The target is mitochondrial enoyl-CoA hydratase domain-containing protein 3 from Rhabditida.

Target sequence: MLKISIRGFSTSTAARTLLDRELYQENSVVRFILNDKKMNTLSLAMIKELFAELKAIDKIEKVRSVVIAHNGKSFSAGHELKELTTESGTDKHNEIFNTCGDMMNFIRNMKVPVIAEVNGTAAAAGLQFVASCDVVVAGKSSRFLVPGQKLGLFCSTPGIALVRAVPKKVAMDMLLTAQPIDSEAALRAGLVSRVVDDDQVKFEALKVAEQIGQFSRSVTSLGKAFFYTQAELGTADAYRYGSRVMVGNLKLKDCQEGISAFIGKRHPEFEHSNDLVEETKKN

Starting minibinder sequence: MTYSDLSDYDKFALEYLYSLLFLDDPDDFEEFLELMRNDPDFFDLVESDDFDIDDFYEYKKNR

Computed backbone of the complex, before any changes:
Amino acid sequence: MLKISIRGFSTSTAARTLLDRELYQENSVVRFILNDKKMNTLSLAMIKELFAELKAIDKIEKVRSVVIAHNGKSFSAGHELKELTTESGTDKHNEIFNTCGDMMNFIRNMKVPVIAEVNGTAAAAGLQFVASCDVVVAGKSSRFLVPGQKLGLFCSTPGIALVRAVPKKVAMDMLLTAQPIDSEAALRAGLVSRVVDDDQVKFEALKVAEQIGQFSRSVTSLGKAFFYTQAELGTADAYRYGSRVMVGNLKLKDCQEGISAFIGKRHPEFEHSNDLVEETKKN
Amino acid sequence: MTYSDLSDYDKFALEYLYSLLFLDDPDDFEEFLELMRNDPDFFDLVESDDFDIDDFYEYKKNR
Repeated sequence: MLKISIRGFSTSTAARTLLDRELYQENSVVRFILNDKKMNTLSLAMIKELFAELKAIDKIEKVRSVVIAHNGKSFSAGHELKELTTESGTDKHNEIFNTCGDMMNFIRNMKVPVIAEVNGTAAAAGLQFVASCDVVVAGKSSRFLVPGQKLGLFCSTPGIALVRAVPKKVAMDMLLTAQPIDSEAALRAGLVSRVVDDDQVKFEALKVAEQIGQFSRSVTSLGKAFFYTQAELGTADAYRYGSRVMVGNLKLKDCQEGISAFIGKRHPEFEHSNDLVEETKKN
Repeated sequence: MTYSDLSDYDKFALEYLYSLLFLDDPDDFEEFLELMRNDPDFFDLVESDDFDIDDFYEYKKNR
């Protein structure tokens, strides 16, 4: 064997893969790169590979955040059209849309934040993916669209994520007209969190990851889970449940370390575990 | 091997996908399509593993 496996830019097997993987910030940030060498379609193979990687990462306690980036000028063009013909069959179509939806829900439920690093076009299910991430950093030249009308295939499932990220009138205009919006319009509508120059997108996405990594993983995980849960409740119920979540947060060791550090005018030392404080008998 | 060898469905799919990279540049897209359809060397470039849209602009520049 003349080759040595090199860690840091790819951890894939010798077999061809659709994703590249990089590690940053002492392996606390995992950056996945969509890289099918073309338009990064969300083929069933791409969805399965990415979903498997996300499930694996969610089990790793040292991970603080995940960045989803892409190679080329397309973040993702959406589903693979060859898989959507009648030749593929209804069972395959059900698997594609169910697996894609399950992955999008999984991202929402992951213990760590997921950051979309977009420096190109996000279309259809590719836009759905962007809208399903917790934070979106986009380059100024990026374009966002749900063009299913052009194919006679209304972007109904991308619409689920889209209407939860942007005002309803913006979402319907995009869905009905198939017209793209640019990064500035996406920022104004709330689809995108930050817009930077195209050559700064990777740096800014890793900066978001760094800012997240300064804080407790257990507190972040609790906060993310409750944020999405309460958003589906009426206001009164959200506050009833939220009061209990706040008291539960106070029981986390990291929360009491943060309070103690603030009072003591020192930098907090978070353990990042879900450990709870002892009740008063242990002082 | 050439664009004309593709099925009608594969032609449609390929043209649709690349239209997503020219959303602001319809004249460039028309030229991209003309080259892809009629220039076998360009089509080989499009089909290569590492084709990027910057390769189209470089190809144009060198003609």

All structures and effects on binding described here are computational predictions, not measurements.

The first step makes two substitutions in the binder's first helix, A13F and L17W. Together they are predicted to render the binder far less potent at binding the target. In the starting design, A13 only grazes target L81, and L17 lies at the edge of contact with target M39 and A77. The variant cannot be placed reliably on the target, so its contacts are unknown. A light contact does not guarantee spare room, and two aromatic rings may be more than this face of the helix can accommodate. The starting design remains the baseline.

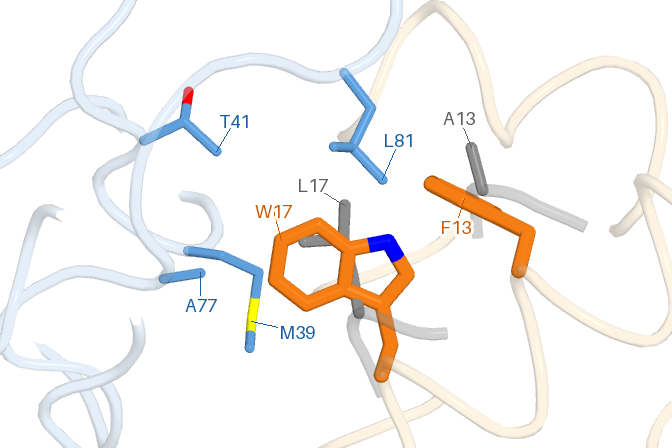
A13F and L17W near target M39, T41, A77 and L81, with old side chains in gray, new ones in orange and target residues in blue. The close-ups each come from a single predicted structure, whose polar contacts are dashed; some don't hold up in repeat predictions, and the text doesn't count them.

The next step combines L20I in helix 1 with D49N in a loop. The predicted interaction loses much of its strength against the baseline, and no dependable bound structure emerges. Binder L20 rests against target M39, A77 and A123 while its backbone hydrogen bonds to target T121, whereas D49 merely brushes target K37. Isoleucine branches closer to the backbone than leucine and may fit this site poorly, although the paired change prevents assigning blame.

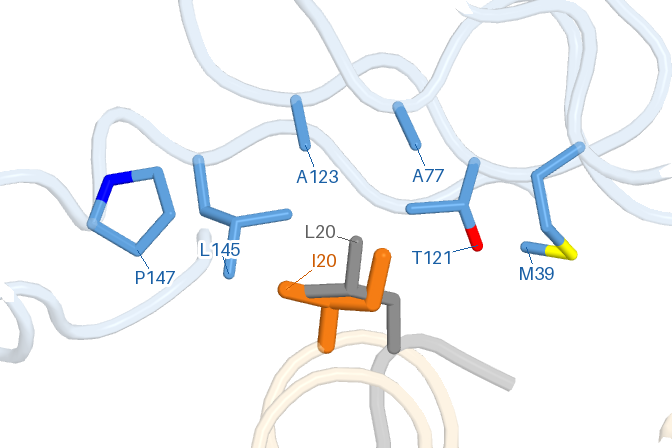
L20I among target M39, A77, T121, A123, L145 and P147.

D24S, in a loop, is then paired with V46I in helix 3. The model estimates that they greatly diminish binding, and it finds no convincing arrangement for the complex. Binder D24 forms a salt bridge with target R143, which a neutral serine cannot reproduce. V46 hydrogen bonds to target K38 through its backbone, a group that isoleucine retains. The lost charge is therefore the more obvious suspect, but it is not tested alone.

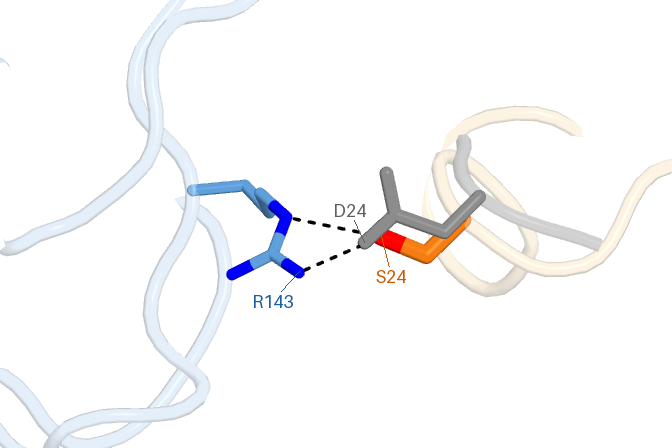
D24S beside target R143.

With Y9R in helix 1 and N38T in helix 2, the binder's predicted grip neither tightens nor loosens appreciably. Y9 lies against target L81 and T85 and hydrogen bonds to the L81 backbone. Arginine exchanges these contacts for a salt bridge with target E87, apparently an even trade. Binder position 38 makes no lasting contact with either side chain. Neither substitution is kept.

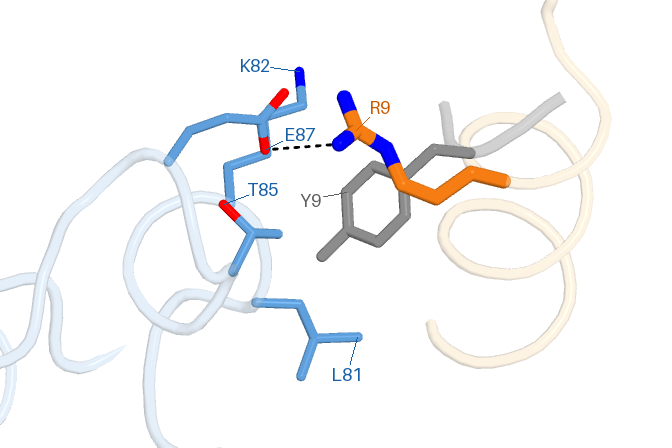
Y9R with target L81, K82, T85 and E87.

Y18H and L21S, both in helix 1, are expected to render the binder much less potent. Y18 makes only glancing contact with target K38, but L21 sits against target M39 and K73. Serine is too small and polar to replace a leucine against methionine and the hydrocarbon stem of lysine. Lost packing is a plausible cause, though the variant gives no trustworthy structure in which to check it.

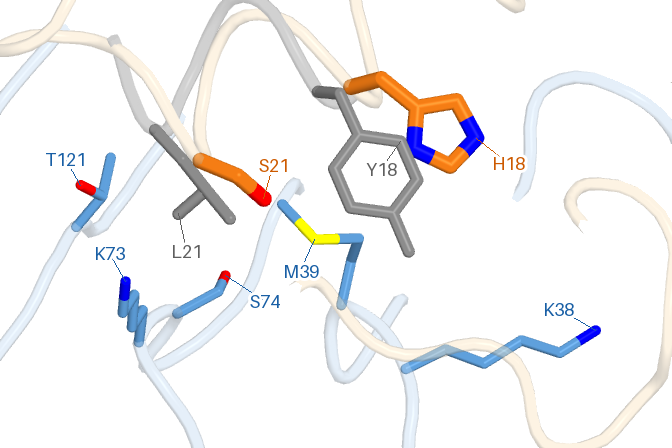
Y18H and L21S near target K38, M39, K73, S74 and T121.

The following step joins Y9D to L20I. The computed interaction is far weaker than that of the baseline, and the binder's placement is again uncertain. Aspartate lacks the ring with which Y9 covers target L81 and T85, and isoleucine reshapes the side chain facing target M39, A77 and A123. L20I has now fared badly with two different partners, which adds to the suspicion that shape matters at position 20.

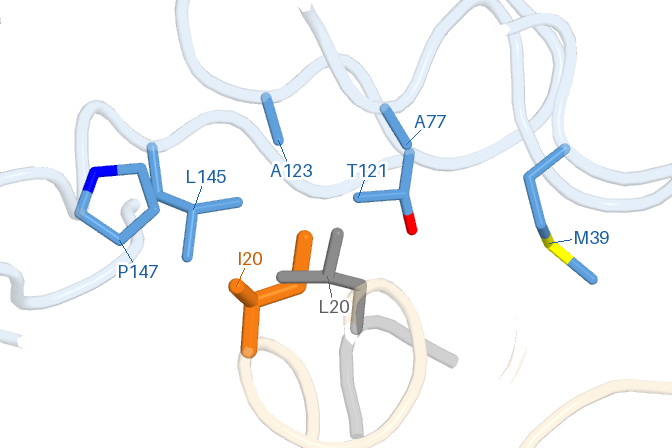
L20I and the surrounding target residues M39, A77, T121, A123, L145 and P147.

Y9P and L17E are next introduced into helix 1. The model estimates that this pair boosts binding. Proline gives up the tyrosine's contacts and makes no steady ones of its own. E17 packs against target M39, which L17 only grazed, while binder L20 loses its contact with that methionine. The new carboxylate also lies near the like charge of target E80. These contacts do not readily explain the gain. Both substitutions are carried forward into the new baseline.

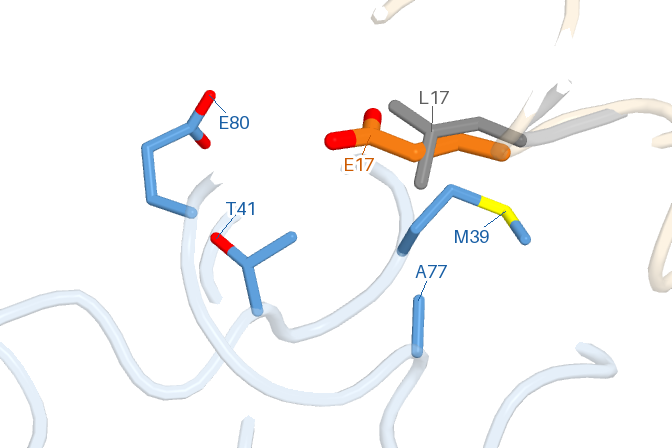
L17E with target M39, T41, A77 and E80.

When D10Q in helix 1 is combined with D49Y, the predicted grip loosens sharply. In the baseline, binder D10 both packs against target K82 and forms a salt bridge with it, and D49 lightly touches target K37 and K38. The variant has no well-defined binding mode. Each substitution removes a negative charge near lysine, so weaker electrostatic attraction is a reasonable inference.

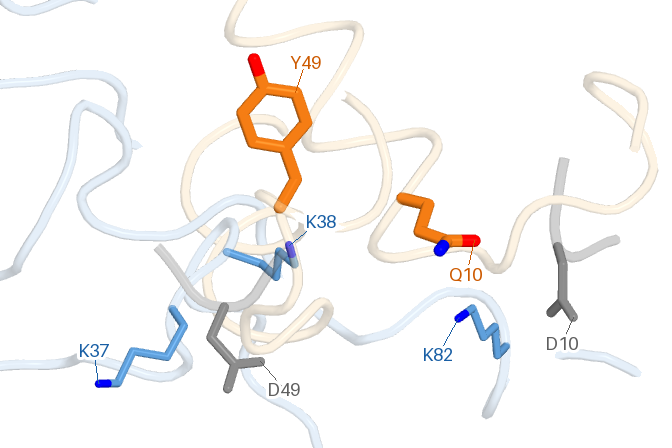
D10Q and D49Y near target K37, K38 and K82, with the variant superimposed on the baseline pose.

Another step pairs D10W with E47Y in helix 3. The modelled interaction loses a great deal of strength against the baseline. Tryptophan still lies against target K82 but cannot form the salt bridge. Y47 barely reaches target K38, and the backbone hydrogen bond made by E47 is gone, showing that a substitution can be accompanied by the loss of a main-chain contact. Binder L20 regains target M39, but this evidently does not compensate.

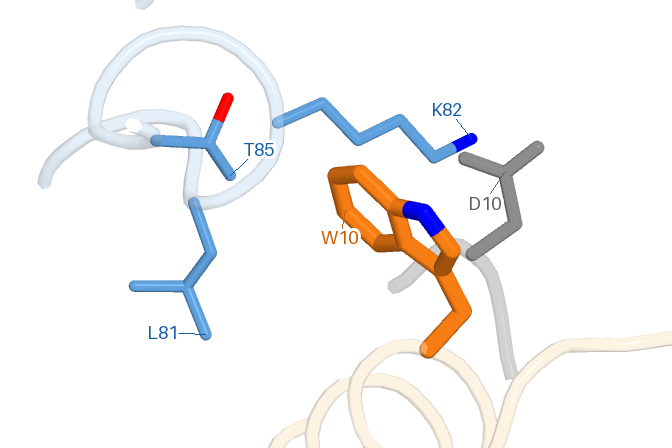
D10W beside target L81, K82 and T85.

The loop substitutions L23Q and D49Y come next. By the model's estimate they severely diminish binding, leaving the bound orientation unresolved. Binder L23 nestles against target R143, L145 and P180, a patch whose hydrocarbon surfaces should suit leucine better than a polar amide. D49Y, however, again removes an acid near target K37 and K38, so either change could be responsible.

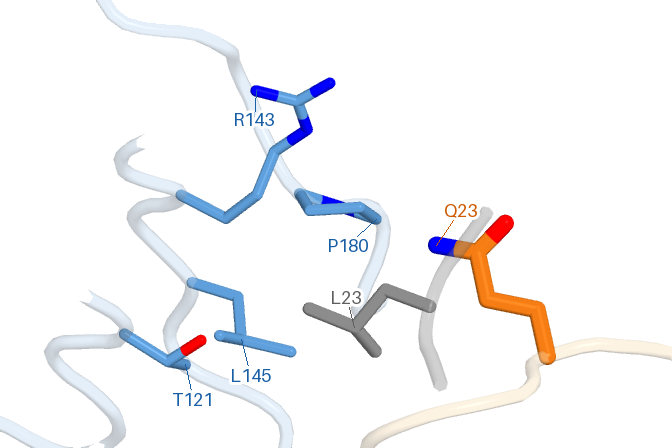
L23Q near target T121, R143, L145 and P180, with the variant superimposed on the baseline pose.

With M36I in helix 2 and I53D in helix 4, the predicted grip tightens greatly. Binder I53 simply packs against target K73, whereas D53 forms a salt bridge with it, alongside that of binder D54. Position 36 has no persistent target contact before or after. The new charge pair is the likelier cause, though an indirect contribution from M36I cannot be excluded.

Contacts also change elsewhere. Binder Y16 gains a hydrogen bond to the backbone of target A77, E17 reaches target T41, and L20 returns to target M39. Lost in exchange are the D10 salt bridge to target K82, the Y16 contact with target L151 and the V46 backbone bond to target K38. Both substitutions join the baseline.

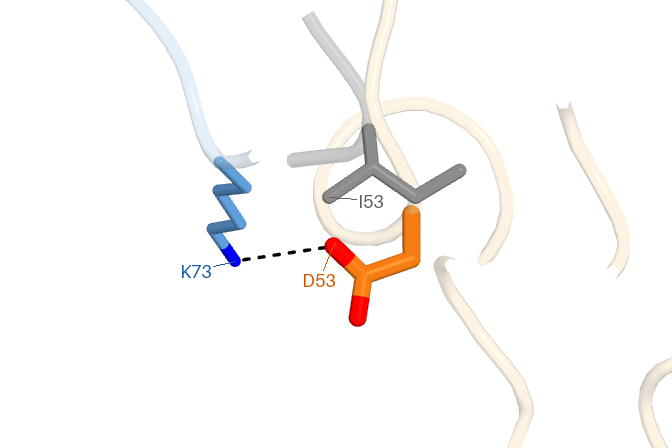
I53D beside target K73.

P9T together with L23D is predicted to render the binder far less potent. P9, which in the current baseline rests on target T85, gives way to a threonine that hardly touches it. D23 contacts target P180 but loses the leucine's packing against target R143 and L145, and it forms no salt bridge with the arginine. The surrounding contact changes of the previous step also reverse. The result suggests that position 23 needs nonpolar bulk even with a positive charge nearby, although P9T may share the blame.

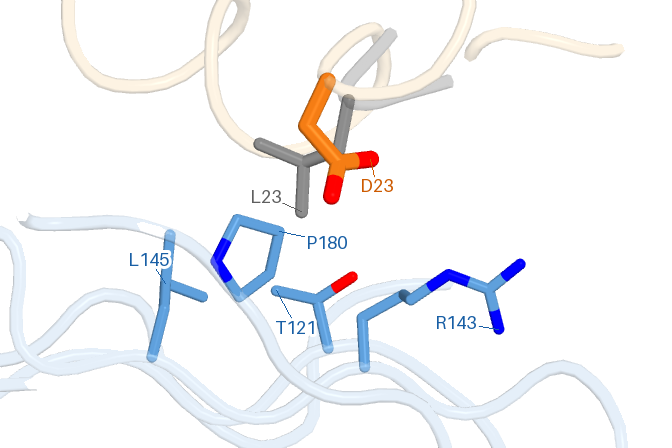
L23D among target T121, R143, L145 and P180.

The loop substitution S48D is then combined with D53V. The computed interaction falls far below the baseline in strength. Valine cannot keep the salt bridge to target K73, and D48 loses the backbone hydrogen bond that serine made to target K38. The backbone bonds from binder E47 to target K38 and from D50 to target K37 disappear too. New packing by binder A13 and Y16 against target L81, P147 and L151 does not make up the difference. An added acid near lysines thus seems no replacement for well-placed bonds.

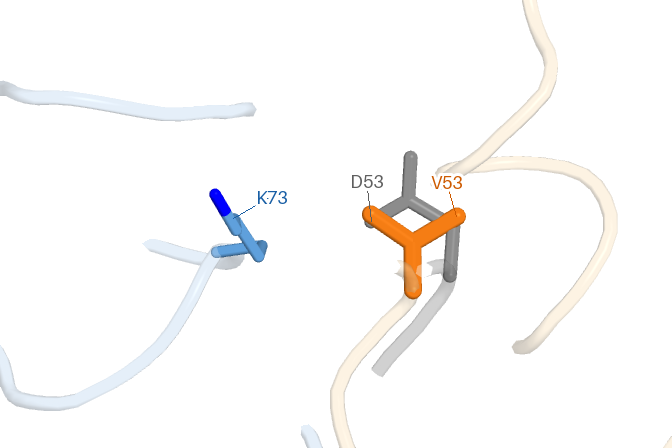
D53V beside target K73.

E17Y is next paired with L20I. The model estimates that they diminish binding by a large margin. Y17 looks well connected, lying against target T41, A77 and L81 and hydrogen bonding to the backbones of target H79 and L81. Yet the binder shifts, position 17 leaves target M39, and Y16 trades its bond to target A77 for packing against target P147 and L151. I20 touches target M39, A77 and T121 but loses A123, L145 and the backbone bond to T121. Poorer seating at position 20 may outweigh the tyrosine's new contacts. The baseline is unchanged.

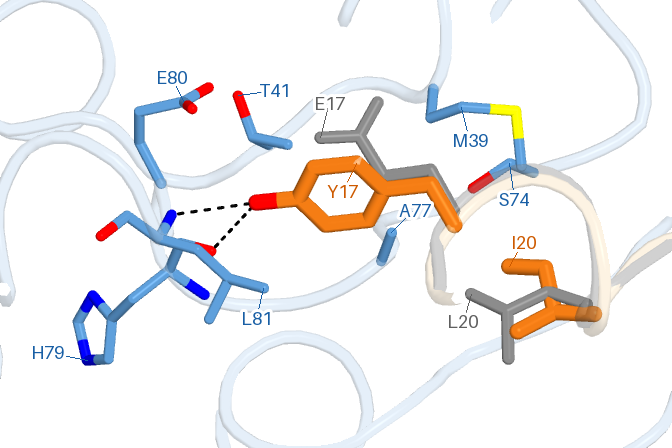
E17Y and L20I with target M39, T41, S74, A77, H79, E80 and L81.

The best design overall carries Y9P, L17E, M36I and I53D. Its interface is modelled with confidence, and it is predicted to bind far better than the starting design.

Final sequence: MTYSDLSDPDKFALEYEYSLLFLDDPDDFEEFLELIRNDPDFFDLVESDDFDDDDFYEYKKNR

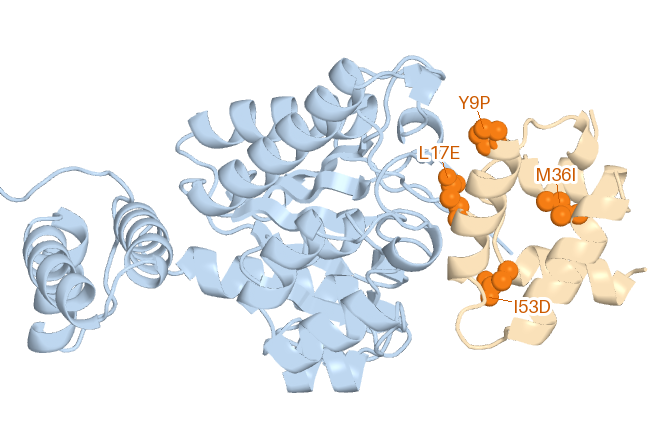
The final complex, with the target in pale blue, the binder in pale orange and side chains that differ from the start as orange spheres.

The predictions favor a binder that combines close nonpolar packing with well-placed acids. In and just beyond helix 1, Y16 supplies a ring against target A77 and L81, while leucines at 20, 21 and 23 together cover target M39, A77, A123 and L145. Glutamate at 17 fits against target M39 and T41, and position 9 accepts tyrosine, arginine or proline in the combinations tried. Aspartates are favored at 24, facing target R143, and at 53 and 54, facing target K73. The backbones of binder residues 47, 48 and 50 should stay within bonding reach of target K37 and K38.

Because every substitution comes in a pair, the cautions are inferences. The predictions argue against large aromatics at both 13 and 17, isoleucine at 20, polar replacements at 21 or 23, aspartate at 48, and removing the acids at 10, 24, 47, 49 or 53.